# Minibinder variants against Cas6 2

The target is CRISPR-associated endoribonuclease Cas6 2 from Methanocaldococcus jannaschii.

Target sequence: MRLKLSLTPKQDFSFDKINKHTIQGFIYSLLKDTEFGEMHNQPRFKFWCFSDIFPPNDFVKGEDKYLLISSPREEFINVLYERLDNLEEVNLNNFKFEVSELKKFDLKVKNKFITGSPIVLYKDKDRGEYIKFYDDDFDLMFFVQRLQDNAVKKYKAFYNEEPVLNGFIFDRISPRVRNGRVDVYVRIAKKGREFLVVGTTWKLLEKIKIRKEERKFYKFIMDCGLGEKNSLGFGFINPIK

Starting minibinder, 70 residues: LPPGWKRVVFEISSAKLVARGDRLIKRSLREHNLEFTLTLERLPNESKDSLDDGNPPYRYSFTMIVRKKQ

All structures and binding outcomes described here are computed predictions, and none has been measured.

## The first helix, first strand and long loop

Q: Binder His32, in the first helix, hydrogen-bonds to target Asp139 and rests against Met141 and Phe142. Could His32→Asn give the binder a tighter hold on the target?

A: No, the predicted hold is far looser, and no reliable bound arrangement emerges. Asparagine can form hydrogen bonds, but it probably lacks the reach and packing surface of the ring. The starting design remains the running best.

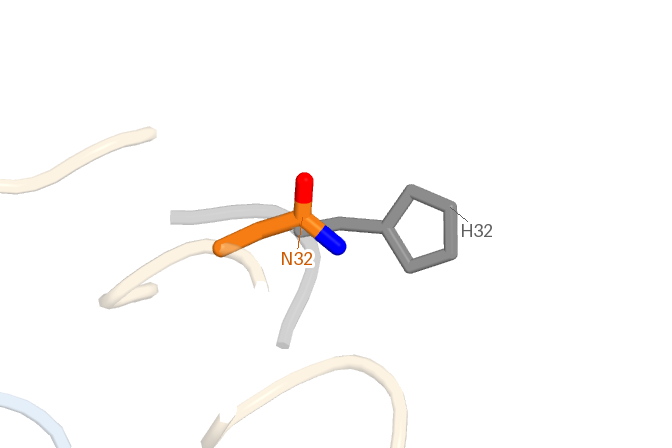
His32→Asn is shown with the old binder overlaid on the new pose; close-ups colour the old side chain gray, the new one orange and any target residues blue. Each close-up shows one of several predicted models, with close polar atoms joined by dashes; the text goes by what most predictions agree on, which may be fewer bonds.

Q: In the binder's first strand, Val8 touches target Phe168 and Asp171, while Val9 pairs its backbone with target Asp171 and Ile173. I'm deciding whether to order Val8→Pro/Val9→Ile. Does it bind better or worse than the running best?

A: Far worse, by prediction. The binder sits differently, and neither new residue keeps a steady contact. Proline lacks an amide hydrogen and may distort the pairing strand, though this mutant cannot separate the two changes.

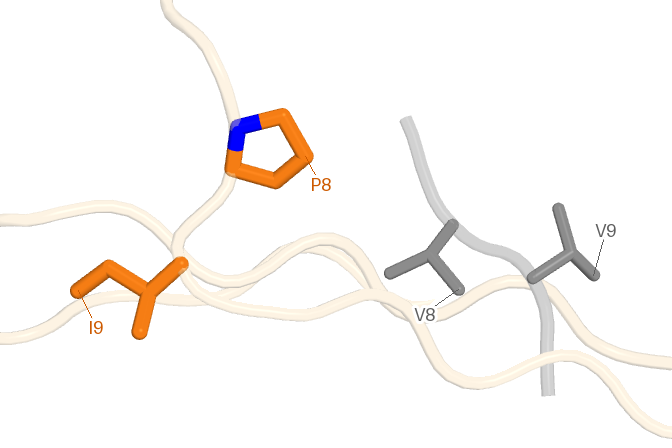
Val8→Pro/Val9→Ile, with the old binder overlaid on the new pose.

Q: Asp53, in the binder's long loop, hydrogen-bonds to the backbone of target Val177 and Asn179 and leans on Arg178. Could you tell me whether Asp53→Leu improves affinity?

A: No, predicted affinity drops sharply, and the binder's placement becomes uncertain. Leucine's side chain cannot accept hydrogen bonds, which may be needed to secure this loop against the target's backbone.

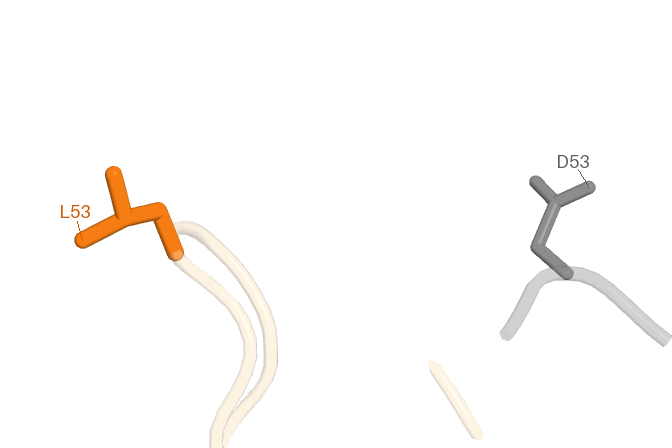
Asp53→Leu, with the old binder superimposed on the new pose.

Q: Binder Val9 and Glu11 both pair with the target's strand and meet its Arg172, Glu11 through a salt bridge. Would Val9→Glu/Glu11→Asp help or hurt the interaction?

A: It is predicted to hurt badly, leaving no dependable model of the complex. Acids might seem suited to an arginine neighbour, but each new residue favors a strand less than the one it replaces, so together they may weaken the pairing.

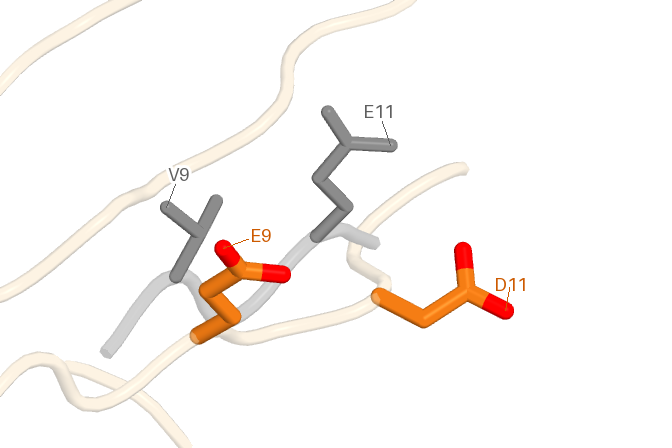
Val9→Glu/Glu11→Asp, with the old binder laid over the new pose.

Q: Ile25, in the binder's helix, lies against target Leu140. Could Ile25→Phe tighten the hold?

A: No, the modelled hold is much looser. The binder adopts another pose, in which Phe25 has no lasting target contact. The space beside target Leu140 may be too confined for a rigid ring.

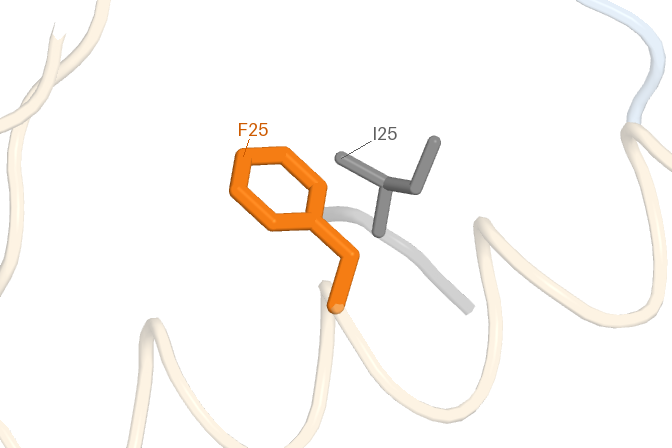
Ile25→Phe, with the old binder overlaid on the new pose.

Q: Binder Glu11 forms a salt bridge with target Arg172, and binder Arg27 hydrogen-bonds to the backbone of target Asp136 and Phe138. Does Glu11→Asp/Arg27→Glu bind better or worse than the running best?

A: Much worse; predicted binding drops, and no trustworthy pose remains. One change shortens a salt-bridging side chain, and the other brings negative charge toward an acidic target loop. Either could contribute.

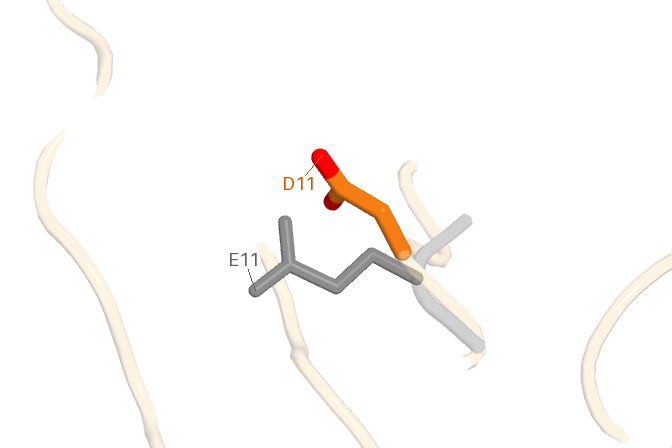
The Glu11→Asp change, with the old binder superimposed on the new pose.

## Around the target's Phe168 and Phe138

Q: Binder Val8 contacts target Phe168 and Asp171. Can you say whether Val8→Phe improves affinity?

A: Yes, predicted affinity improves, and this mutant becomes the running best. Phe8 keeps those neighbours and also reaches target Leu140, Met141, Val144, Phe170 and Ile173, although binder Leu17 leaves target Val177. The ring appears to fill a hydrophobic pocket between the target's helix and strand that valine leaves partly empty.

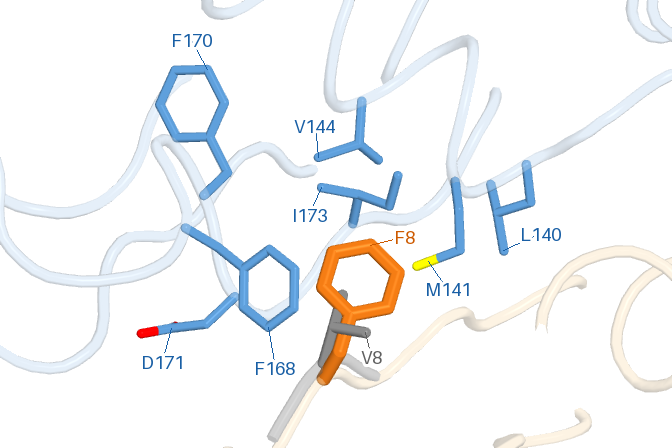
Val8→Phe among target Leu140, Met141, Val144, Phe168, Phe170, Asp171 and Ile173.

Q: With Phe8 carried forward, binder Arg27 still bonds to the backbone of target Asp136 and Phe138. Would Arg27→Gln help or hurt?

A: Neither, really; the prediction is about the same, so the change is not kept. Gln27 makes no persistent contact, while binder Leu17 gains packing against target Phe133 and Val177. The arginine's hydrogen bonds seem dispensable, perhaps because water can replace them.

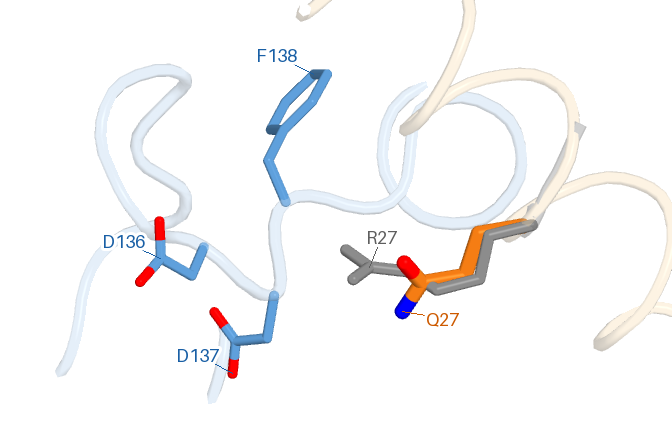
Arg27→Gln beside target Asp136, Asp137 and Phe138.

Q: Leu24, in the binder's helix, rests on target Phe138. Could Leu24→Ile give a tighter hold?

A: No, a far looser hold is predicted, with no clearly defined complex. Isoleucine branches closer to the backbone, which may suit both the helix and the neighbouring ring less well. The old contact alone does not explain so large a loss.

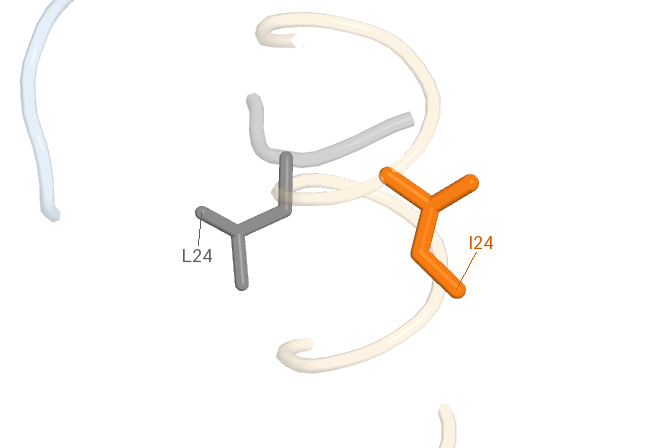
Leu24→Ile, with the old binder laid over the new pose.

## The charged edges of the interface

Q: Binder Arg27 bonds to the target's acidic loop, while binder Leu51 touches target Pro56 and Arg176 and makes a backbone hydrogen bond to Arg178. If I order Arg27→Tyr/Leu51→Asp, should I expect better or worse binding?

A: Far worse binding is expected, and the binder cannot be placed with confidence. A bulky ring at position 27, an altered loop at position 51, or their combination could be responsible.

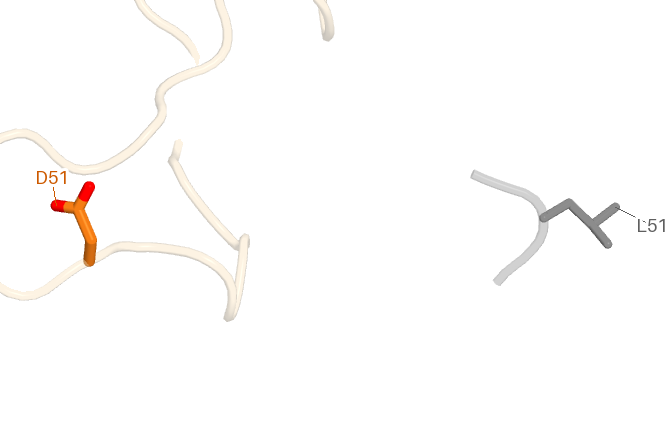
The Leu51→Asp change, with the old binder overlaid on the new pose.

Q: Leu34, in the binder's second strand, touches target Met141, and binder Asp53 bonds to the backbone of target Val177, Asn179 and Gly180. Please tell me whether Leu34→Val/Asp53→Tyr improves affinity.

A: No, computed affinity falls steeply. Val34 loses steady contact, and Tyr53 retains only packing against target Arg178. The lost hydrogen bonds fit the poor result for Asp53→Leu, but the shorter side chain at position 34 may matter too.

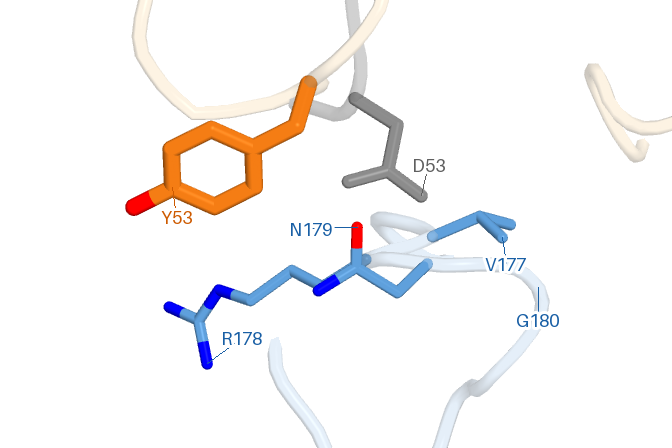
The Asp53→Tyr change near target Val177, Arg178, Asn179 and Gly180.

Q: Binder Glu11 bridges to target Arg172 and hydrogen-bonds through its backbone to Ile173 and Ser174. Would Glu11→Asp alone help or hurt?

A: Neither, in the prediction, and Glu11 stays. Asp11 preserves these interactions and also rests against target Ser174, so either acid seems able to reach. This casts suspicion on its partners in the earlier double mutants, although those binders lack Phe8.

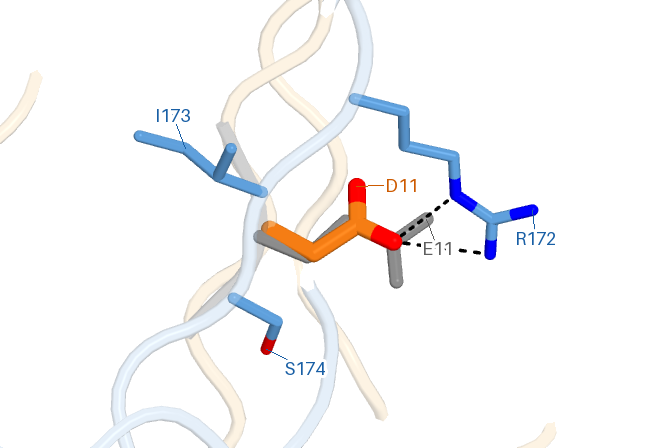
Glu11→Asp beside target Arg172, Ile173 and Ser174.

Q: Binder Arg27 donates hydrogen bonds to the backbone of target Asp136 and Phe138. Could Arg27→Glu by itself tighten the hold?

A: No, the predicted hold is looser. Glu27 finds no steady partner. Glutamine gives up the same bonds without penalty, so the likelier cause is repulsion from target Asp136, Asp137 and Asp139.

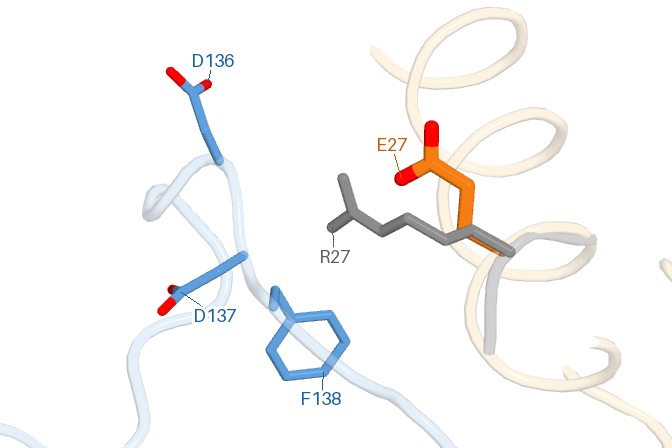
Arg27→Glu near target Asp136, Asp137 and Phe138.

Q: Leu51, in the binder's loop, contacts target Pro56, Arg176 and Arg178. Does Leu51→Asp alone bind better or worse than the running best?

A: Neither; predicted binding is about the same, and Leu51 stays. Asp51 forms salt bridges with both arginines, but the cost of stripping water from the charges, along with contacts lost elsewhere, may cancel the gain. The earlier Arg27→Tyr/Leu51→Asp loss therefore points to the tyrosine or to the combination.

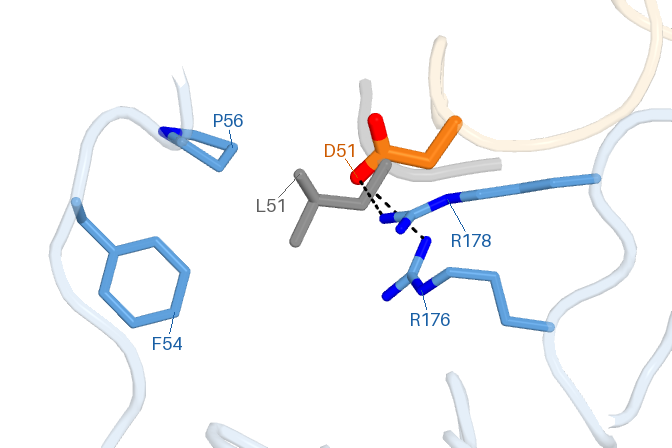
Leu51→Asp with target Phe54, Pro56, Arg176 and Arg178.

## The helix face along the target's acidic loop

Q: Binder Arg27 bonds to the backbone of target Asp136 and Phe138, and a turn further on, binder Glu31 lies near the like-charged target Asp139. Could you tell me whether Arg27→Gln/Glu31→Lys improves affinity?

A: Yes, predicted affinity improves slightly, and both changes enter the running best. Gln27 only grazes the loop, while Lys31 forms a salt bridge with target Asp139. Since Arg27→Gln alone is neutral, the gain probably comes from turning repulsion into attraction at position 31.

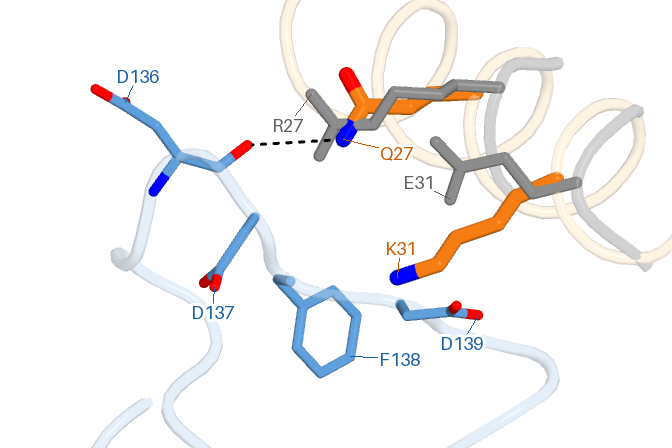
Arg27→Gln/Glu31→Lys along target Asp136, Asp137, Phe138 and Asp139.

Q: Gly21, in the binder's helix, has no regular contact with the target. Would Gly21→Phe help or hurt?

A: It helps a little in the prediction and is carried into the running best. Phe21 nestles against target Phe133, Phe138 and Val182. The ring likely covers unused hydrophobic surface, and replacing glycine may also steady the helix.

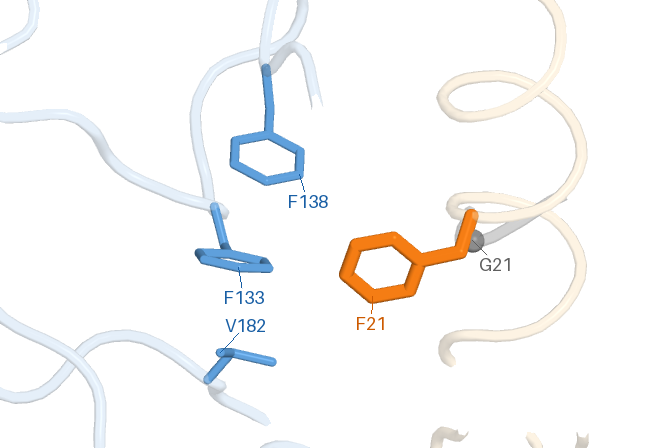
Gly21→Phe with target Phe133, Phe138 and Val182.

## The binder's sheet

Q: Binder Val9 pairs with the backbone of target Asp171 and Ile173 and touches Arg172. I'm considering ordering Val9→Gly. Does it bind better or worse than the running best?

A: Neither; modelled binding is similar, so Val9 stays. Gly9 loses the packing against target Arg172 but keeps the strand pairing, suggesting that this position works mainly through its backbone.

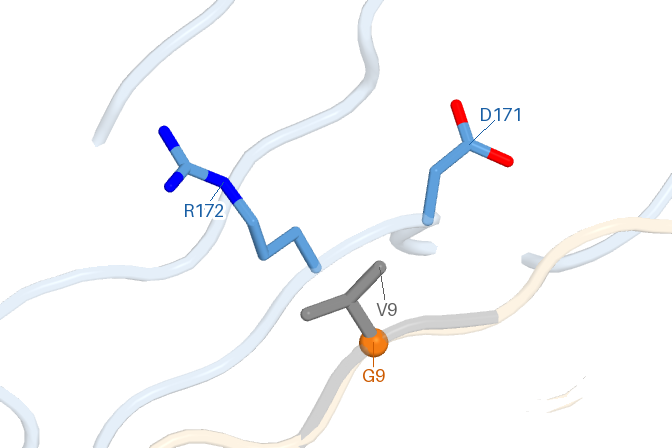
Val9→Gly beside target Asp171 and Arg172.

Q: Val66, in the binder's third strand, touches target Phe168. Could Val66→Ile give a tighter hold?

A: No, the predicted hold stays similar, and the change is not kept. Ile66 meets the same ring, so its extra methyl group apparently adds little useful packing.

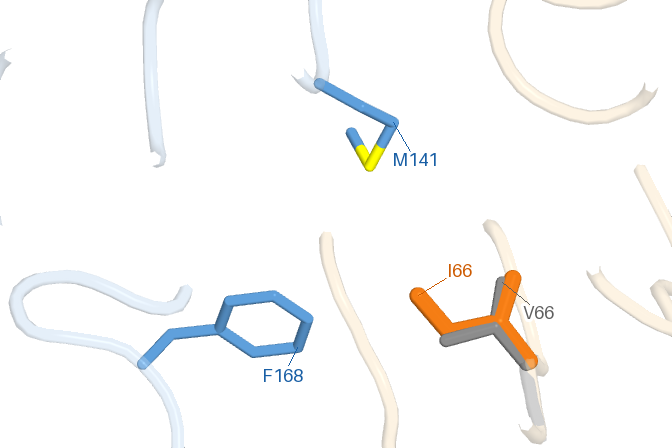
Val66→Ile near target Met141 and Phe168.

## The whole interface

The best design overall carries Val8→Phe/Gly21→Phe/Arg27→Gln/Glu31→Lys. It ranks far above the start in predicted binding, and its interface is modelled with confidence.

Final sequence: LPPGWKRFVFEISSAKLVARFDRLIKQSLRKHNLEFTLTLERLPNESKDSLDDGNPPYRYSFTMIVRKKQ

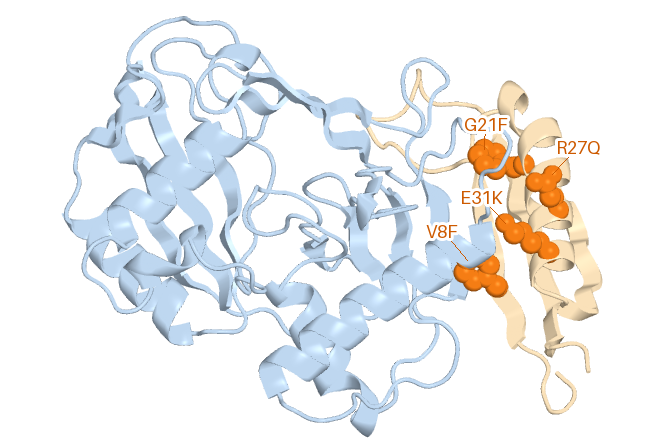
The final complex, with the target pale blue, the binder pale orange and side chains that differ from the start as orange spheres.

The predictions favor a binder strand that pairs with target Asp171 and Ile173 through the backbone of positions 9 and 11. With Phe8 present, position 9 tolerates glycine, and either acid at position 11 can meet target Arg172.

They also favor aromatic rings where there is room. Binder Phe8 gives the clearest gain, in the pocket around target Leu140 and Phe168, and binder Phe21 adds a little against target Phe133 and Phe138. Binder Phe10 also lies in this hydrophobic region but is untested. Along the binder's helix, Leu24, Ile25 and His32 are best retained, since the substitute tried at each is very costly.

At the edges, the predictions favor lysine at binder position 31, facing target Asp139, and aspartate at position 53, bonding to the backbone around target Asn179. Binder position 27 accepts arginine or glutamine, while added salt bridges at 51 and extra bulk at 66 bring no clear benefit. The changes to avoid are an acid at 27 and leucine at 53. Proline at 8, glutamate at 9, valine at 34 and tyrosine at 27 or 53 are also suspect, though each appears only in a double mutant.